The target is the chaperone modulatory protein CbpM from Alphaproteobacteria.

Target sequence: MMRVDEIVEQIETLQRSDLDAWISEALISPQEDAGTLFFSEMECARIRLICTLHYELEIDAETVPVVLSLVDQLHQTRQRLLKLTAAVAAQDKAVQAAILAAIDLGDGIDEKS

Starting antibody Fv, numbered sequentially along each chain: VH: QVQLVQSGAEVKKPGSSVKVSCKASGGTLSNNIISWVRQAPGQGLEWMGWISPSRGKTNYAQKFQGRVIITADESSNTAYMELNSLKSEDTAVYYCAKGDRRRGRRRGGGGRGAFDIWGQGTMVTVSS VL: DIVLTQTPLSLPVSLGDQASISCRSSQSGSYYDLFPSVHWYLQKPGQSPKLLIYKTTNLASGVPDRFSGSGSGTDFTLKISRVEAEDLGVYFCSQVSEYDVITFGAGTKLELK

This is the structural model for those sequences.
């Protein structure tokens, strides 16, 4: 967890006015506890990405949300895959083998999705 | 094009302080991040901290927090590193190094956290 | 903080050999870490470090093309296609954290057999 003013001090390029704009646009969301605003570790990582896109790559303000949406969708897909993989790993070896065999048979059929 | 020239070697007693200077020529410090990196004899590189003069920000390695003070004087185009409460383990060559603030491929900088210009080093010997 | 592990610590070579130096980062990036990278420096005896490669693959100004860098995620490599006498010295990798904290590897000494 990191206070809003702390992350501005640690990240060399980050200007407070830009951070405030991203909050107002709902690109990032601070949490409040006892009157203090702070970011989770996940939100701090998201802020670092926005800093890279905005300050280092000079990506237009309109494009930053598109990149964030794509990264979020990729993460959600990976999380679903990890959950499925864990569920498969929890099954008997015969069930695992059947699933793997079905995936191999279906690879050419499901290319379009 | 930019050169960093550091102050001369120093011999210090334990418990004292040292202040090393780093003067830029052929360019200005204000648009750059200036880092201080030390190297004990026969050892590797150890980052101490950086200053961003134009943004008024500093960042210190945890090991040196509370002992190091990094400053810059834009009028003299000089950065300073002060290390307090010296111990024999602080015997090292102290380098200043600059990174290019211009990031992104179209600006051709050295990337975030890369140091493309280094000072010649300042030997600080701490002995009783 | 980041820990960078370089291997090997000493690399004896003959002139004309290929050389390969590894740098492994302890930083496992969040899914927002799209641009994991390292920088590489060469320090010859009695000299200041010199930047060779920045952002994993980019040669610094004046660095000959026998040097190359590669890697992604946590594993990074510096290669020299044909070692020359001026390439001897200690190679350091470095990385910057999400909070602009700098770390160096312990170094790899490239030396004649």
């Amino acid at each position: 967890m990191m206070r809003v003013d702390e992350i501005v001090e640690q990240i060399e390029t980050l200007q407070r006015s830009d951070l405030d704009a991203w909050i107002s646009e709902a690109l990032i969301s601070p949490q409040e506890d006892a009157g203090t605003l702070f970011f989770s570790e996940m939100e701090c990582a998201r802020i670092r990405l926005i800093c890279t896109l905005h300050y280092e790559l000079e990506i237009d303000a309109e494009t930053v949300p598109v990149v964030l949406s794509l990264v979020d969708q990729l993460h959600q897909t990976r999380q679903r895959l990890l959950k499925l993989t864990a569920a498969v790993a929890a099954q008997d070896k015969a069930v695992q083998a059947a699933i793997l065999a079905a995936i191999d048979l279906g690879d050419g059929i499901d290319e379009k999705s | 094009q930019v050169q960093l020239v550091q102050s001369g070697a120093e011999v210090k007693k334990p418990g004292s302080s040292v202040k090393v200077s780093c003067k830029a020529s052929g360019g200005t410090l204000s648009n750059n991040i200036i880092s201080w990196v030390r190297q004990a004899p026969g050892q590797g590189l150890e980052w101490m901290g950086w200053i961003s003069p134009s943004r008024g920000k500093t960042n210190y390695a945890q090991k040196f927090q509370g002992r190091v003070i990094i400053t810059a004087d834009e009028s003299s185009n000089t950065a300073y590193m002060e290390l307090n409460s010296l111990k024999s383990e602080d015997t090292a060559v102290y380098y200043c190094a600059k990174g290019d603030r211009r990031r992104g491929r179209r600006r051709g900088g050295g990337g975030r956290g890369a140091f493309d210009i280094w000072g010649q080093g300042t030997m600080v010997t701490v002995s009783s | 903080d980041i820990v960078l592990t370089q291997t090997p610590l000493s690399l004896p070579v003959s002139l004309g050999d290929q050389a390969s130096i590894s740098c492994r980062s302890s930083q496992s990036g969040s899914y927002y870490d799209l641009f994991p990278s390292v920088h590489w420096y060469l320090q010859k005896p009695g000299q200041s470090p010199k930047l060779l490669i920045y952002k994993t693959t980019n040669l610094a100004s004046g660095v000959p093309d026998r040097f190359s860098g590669s890697g992604s995620g946590t594993d990074f490599t510096l290669k020299i296609s044909r070692v020359e006498a001026e390439d001897l010295g200690v190679y350091f990798c470095s990385q910057v954290s999400e909070y602009d904290v700098i770390t160096f590897g312990a170094g790899t000494k490239l030396e004649l057999k």

All structures and binding outcomes here come from computational prediction, and none has been measured in an experiment.

The first mutant changes Y to T at position 31 of VL, in CDR-L1, and is predicted to weaken binding relative to the starting design. The tyrosine lies against target M42, V71 and H75. Threonine keeps in touch with H75 and adds a hydrogen bond to it, but no longer reaches M42 or V71. The new polar contact apparently does not make up for uncovering these hydrophobic side chains. The starting design remains the current lead.

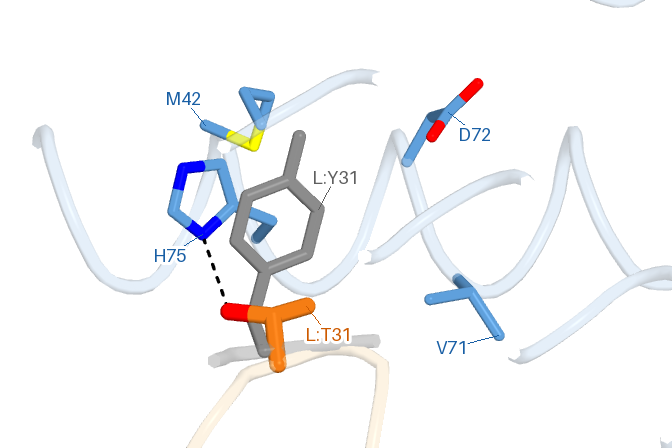
Y to T at VL position 31 beside target M42, V71, D72 and H75, with the old side chain in gray, the new one in orange and target residues in blue. In every panel, a dashed line is a polar contact in that particular model; the discussion ignores those that don't recur across predictions.

Changing R to Y at position 55 of VH, in CDR-H2, gives far lower predicted affinity than the current lead. The arginine rests on E12 and T13, in a loop near the target's N-terminus, and forms a salt bridge with E12. Tyrosine has no positive charge to offer that acid, which may contribute in this setting. The mutant cannot be placed on the target with confidence, however, so its contacts are unknown. It is dropped.

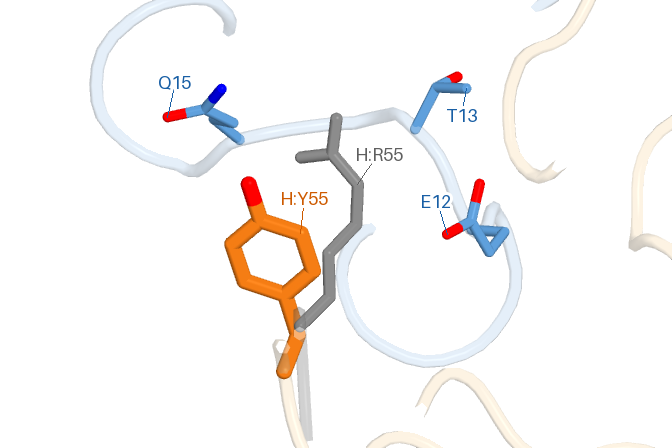
R to Y at VH position 55, overlaid on the earlier design's pose, with target E12, T13 and Q15.

With N to T at position 59 of VH, also in CDR-H2, predicted binding is much weaker. The asparagine only grazes target Q10, and the threonine mutant has no reliable binding pose. So light a contact does not explain so large a loss. Threonine is shorter and branches close to the backbone, so it may alter how this part of the CDR meets the target. The current lead keeps N59.

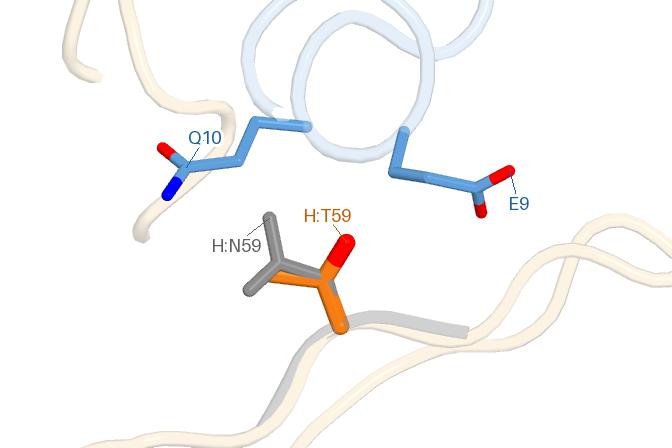
N to T at VH position 59, overlaid on the earlier design's pose, with target E9 and Q10.

The next mutant combines R to Y at position 55 of VH with G to S at position 110 of VH, in CDR-H3. The pair is predicted to strengthen binding. VH Y55 lies on target E12 and T13 as the arginine did, without the salt bridge. VH S110 rests against target E56, where the glycine made no consistent contact. Elsewhere, VH R112 stops packing against target E56, and VL F35 loses its contact with target L57.

Y55 alone was predicted to be very harmful, so the serine makes the difference when the tyrosine is present. It might do so through its new contact or by restraining a flexible, glycine-rich loop. S110 is not tested alone, which leaves open whether the tyrosine helps or is merely tolerated. The double mutant becomes the current lead, and both mutations carry forward.

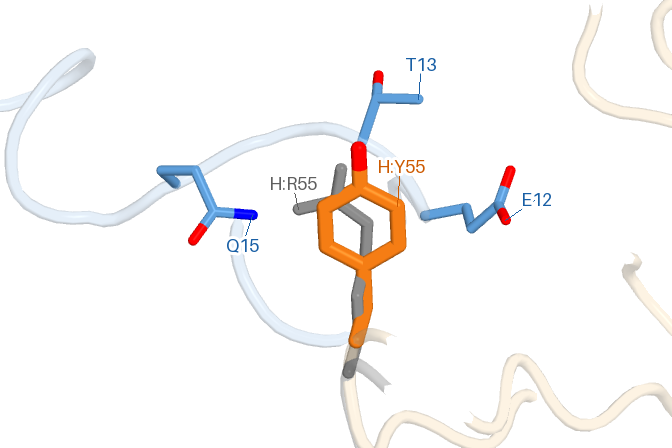
R to Y at VH position 55, with target E12, T13 and Q15.

Mutating S to T at position 52 of VH, in CDR-H2, is predicted to weaken binding sharply compared with this new lead. The serine sits against target E12 and hydrogen-bonds to it, while the threonine mutant yields no trustworthy complex. Threonine still has a hydroxyl, so the likely problem is its extra methyl group, which could crowd the glutamate or turn the hydroxyl away from it. VH S52 stays.

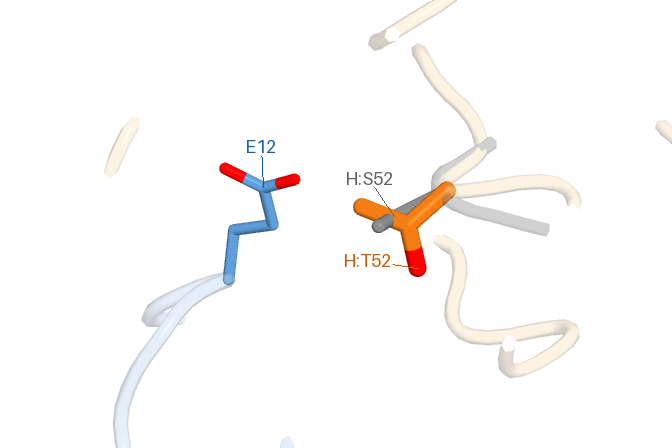
S to T at VH position 52, overlaid on the earlier design's pose, with target E12.

For Y to I at position 99 of VL, in CDR-L3, predicted affinity is about the same as that of the current lead. The tyrosine contacts target M2, Q10 and C44. Isoleucine holds on to M2 and Q10 and trades C44 for I11. This pocket seems to accept a bulky aliphatic side chain about as readily as an aromatic one. With no clear gain, the mutation is not kept.

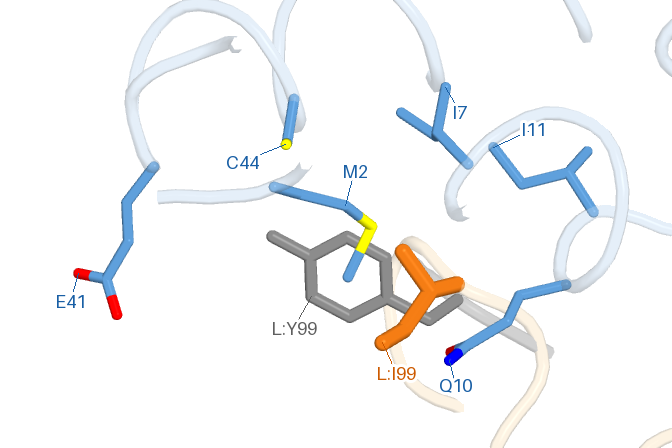
Y to I at VL position 99, with target M2, I7, Q10, I11, E41 and C44.

The neighboring mutation, E to V at position 98 of VL, makes predicted binding stronger. The glutamate lies against A45 and R48 on a target helix, and its backbone hydrogen-bonds to R48, but it forms no salt bridge with that arginine. Valine preserves both the packing and the hydrogen bond, and also reaches target C44. A compact nonpolar side chain probably suits the cysteine and alanine better than an unpaired acid, which is costly to pull away from water. This mutant becomes the current lead, adding VL V98 to VH Y55 and S110.

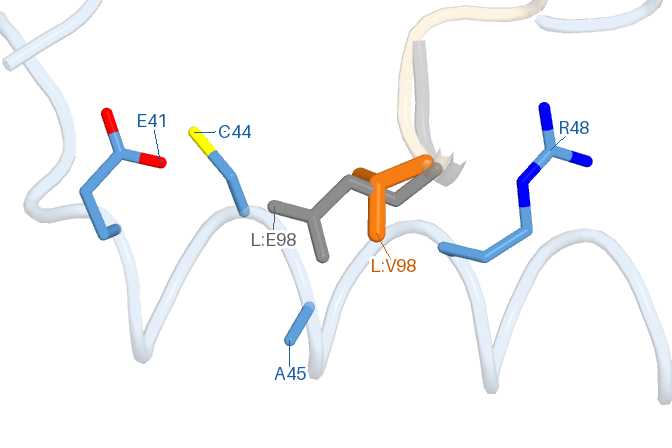
E to V at VL position 98, with target E41, C44, A45 and R48.

Predicted affinity is lower when Y changes to L at position 32 of VL, in CDR-L1. This tyrosine bridges helices of the target, nestling against M42, A45, R46, L49 and V71 and hydrogen-bonding to R46 and D72. Leucine gives all of that up and touches only target H75. The adjacent VL Y31 shifts in response, leaving H75 to lie against target A45 and R46 and form a hydrogen bond to R46.

The rearrangement suggests that this site favors a ring with a polar tip, able to cover nonpolar surface and reach charged groups at once. The substitute tyrosine restores only part of what was lost, and the current lead keeps VL Y32.

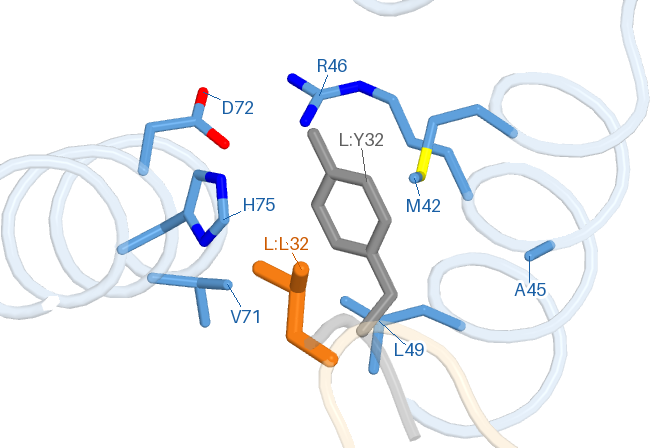
Y to L at VL position 32, with target M42, A45, R46, L49, V71, D72 and H75.

Replacing I with F at position 33 of VH, in CDR-H1, leaves predicted binding far weaker. The isoleucine is pressed against target E12, alongside VH W50 and S52, and no dependable pose emerges for the phenylalanine mutant. The larger, rigid ring may intrude on the space that the glutamate needs. The mutation is discarded.

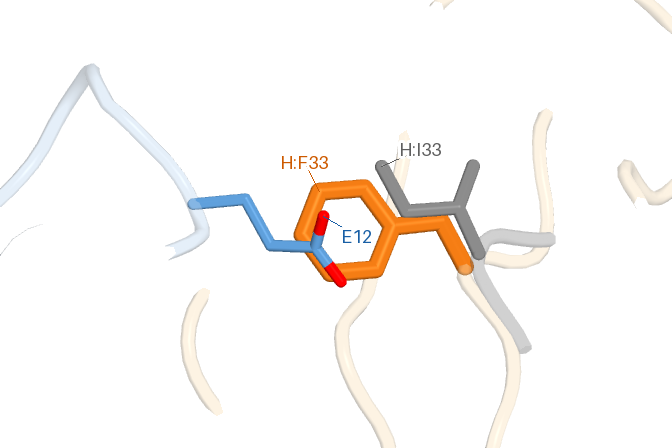
I to F at VH position 33, overlaid on the earlier design's pose, with target E12.

Changing S to N at position 30 of VL, in CDR-L1, leaves predicted affinity essentially unchanged. The serine just brushes target M42 and A45. Asparagine does the same and also skims target E41, without forming a hydrogen bond. The position appears to lie at the rim of the interface, where either small polar residue will do. The current lead is unchanged.

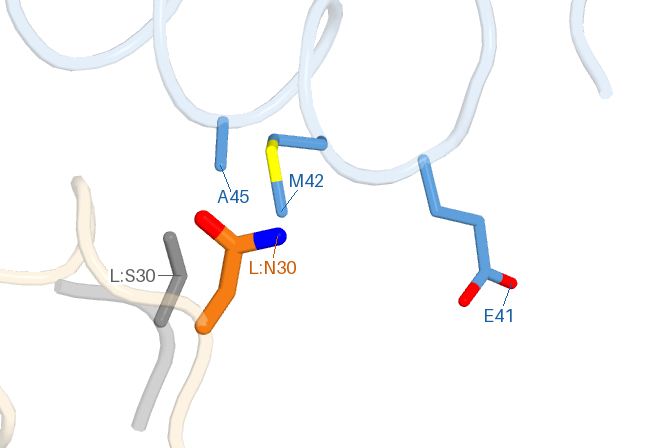
S to N at VL position 30, with target E41, M42 and A45.

Another mutant pairs G to A at position 111 of VH, in CDR-H3, with S to N at position 30 of VL. Predicted binding is about level with the current lead. Neither glycine nor alanine at VH position 111 makes lasting contact with the target, and VL N30 now only grazes target A45. Since N30 alone made little difference, the alanine seems close to neutral as well. Neither mutation carries forward.

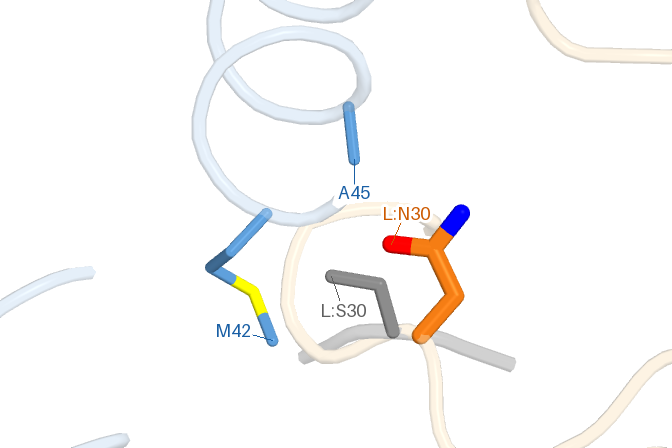
S to N at VL position 30, with target M42 and A45.

With R to N at position 101 of VH, in CDR-H3, predicted affinity holds roughly steady. The arginine forms a salt bridge with target E12, whereas asparagine hardly reaches it. That salt bridge evidently adds little, perhaps because the attraction is offset by the cost of removing water from the charges, and because CDR-H2 already holds E12. The current lead retains R101.

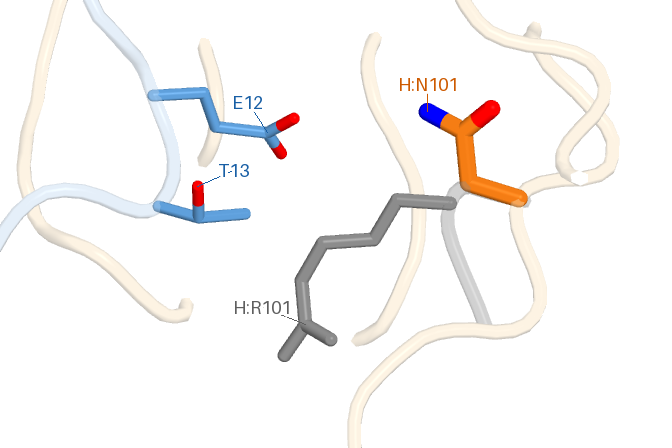
R to N at VH position 101, with target E12 and T13.

Changing S to G at position 52 of VH together with Y to R at position 55 of VH is predicted to weaken binding greatly. In the current lead, the serine hydrogen-bonds to target E12 and the tyrosine covers E12 and T13. The mutant's placement is too uncertain to assign contacts. Arginine at position 55 was accommodated in the starting design, so suspicion falls on the glycine, which removes the hydroxyl and may loosen the loop. Neither mutation is tested alone in this background, and both are dropped.

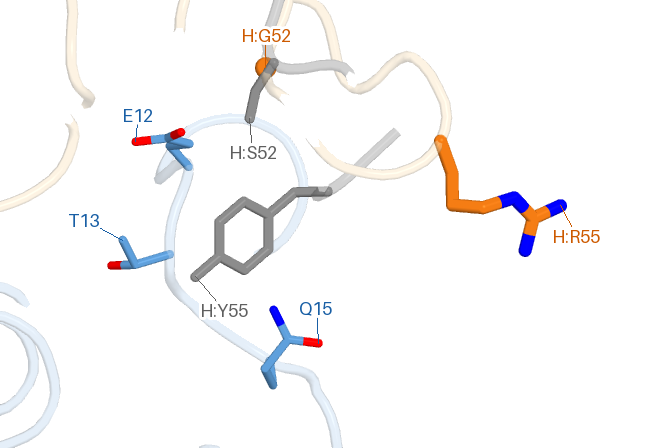
S to G at VH position 52 and Y to R at VH position 55, overlaid on the earlier design's pose, with target E12, T13 and Q15.

Predicted affinity is far lower for the mutant with S to K at position 52 of VH and Y to H at position 55 of VH. It has no convincing pose, so nothing shows whether the new residues can replace the old contacts with target E12 and T13. Lysine could in principle pair with the glutamate, but it is probably too long for the serine's place, and histidine offers a smaller ring than tyrosine. Their effects cannot be separated, and the current lead stands.

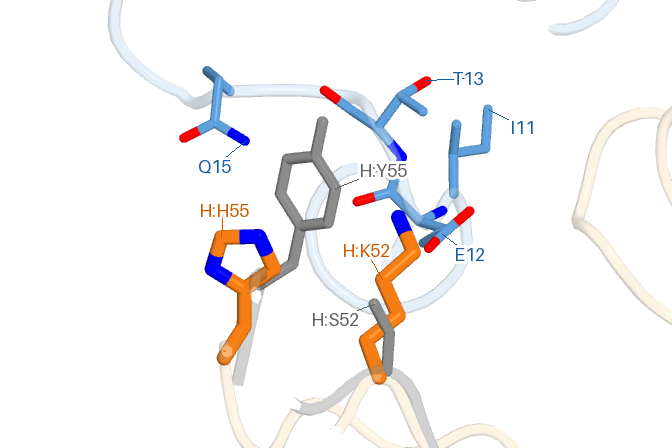
S to K at VH position 52 and Y to H at VH position 55, overlaid on the earlier design's pose, with target I11, E12, T13 and Q15.

The best design overall carries R to Y at position 55 and G to S at position 110 of VH, plus E to V at position 98 of VL. Its predicted binding is far stronger than that of the starting design, and its interface is modelled with confidence.

Final sequence: VH: QVQLVQSGAEVKKPGSSVKVSCKASGGTLSNNIISWVRQAPGQGLEWMGWISPSYGKTNYAQKFQGRVIITADESSNTAYMELNSLKSEDTAVYYCAKGDRRRGRRRGGSGRGAFDIWGQGTMVTVSS VL: DIVLTQTPLSLPVSLGDQASISCRSSQSGSYYDLFPSVHWYLQKPGQSPKLLIYKTTNLASGVPDRFSGSGSGTDFTLKISRVEAEDLGVYFCSQVSVYDVITFGAGTKLELK

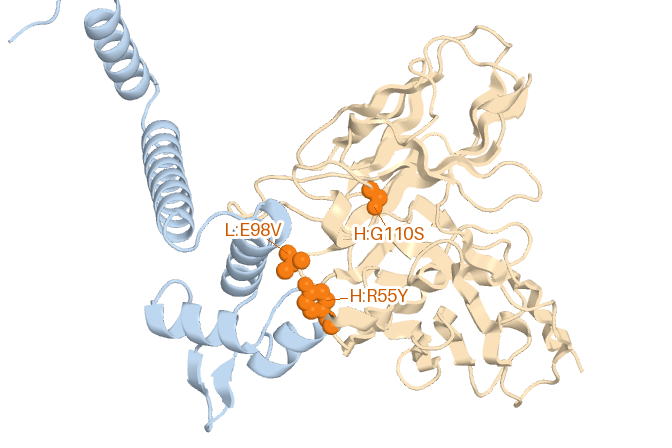
The final complex, with the target in pale blue, the binder in pale orange and side chains that differ from the start as orange spheres.

The predictions favor a close-fitting site around target E12, walled by VH I33, W50 and Y55, with the small hydroxyl of VH S52 bonded to the glutamate. The nearby target backbone is held by hydrogen bonds from VH K57, VH N59 and VL D100. Fit seems to matter more here than extra positive charge, since the salt bridge from VH R101 is dispensable. Tyrosine at VH position 55 is favored only in the company of VH S110, although that serine is not among the final model's clear contacts.

On the target's helices, the predictions favor tyrosines at VL positions 31 and 32 to cover M42 and V71, with Y32 also bonding to R46 and D72. They prefer a compact nonpolar residue at VL position 98, against target C44 and A45, and accept either tyrosine or isoleucine at VL position 99. The salt bridges from VL D100 to target R48 and from VH R112 to target E56 persist but are untested, while VL position 30 and VH position 111 tolerate the small changes tried. The changes to avoid, by these predictions, are shrinking the CDR-L1 tyrosines, enlarging VH I33, replacing VH S52 and putting threonine at VH position 59.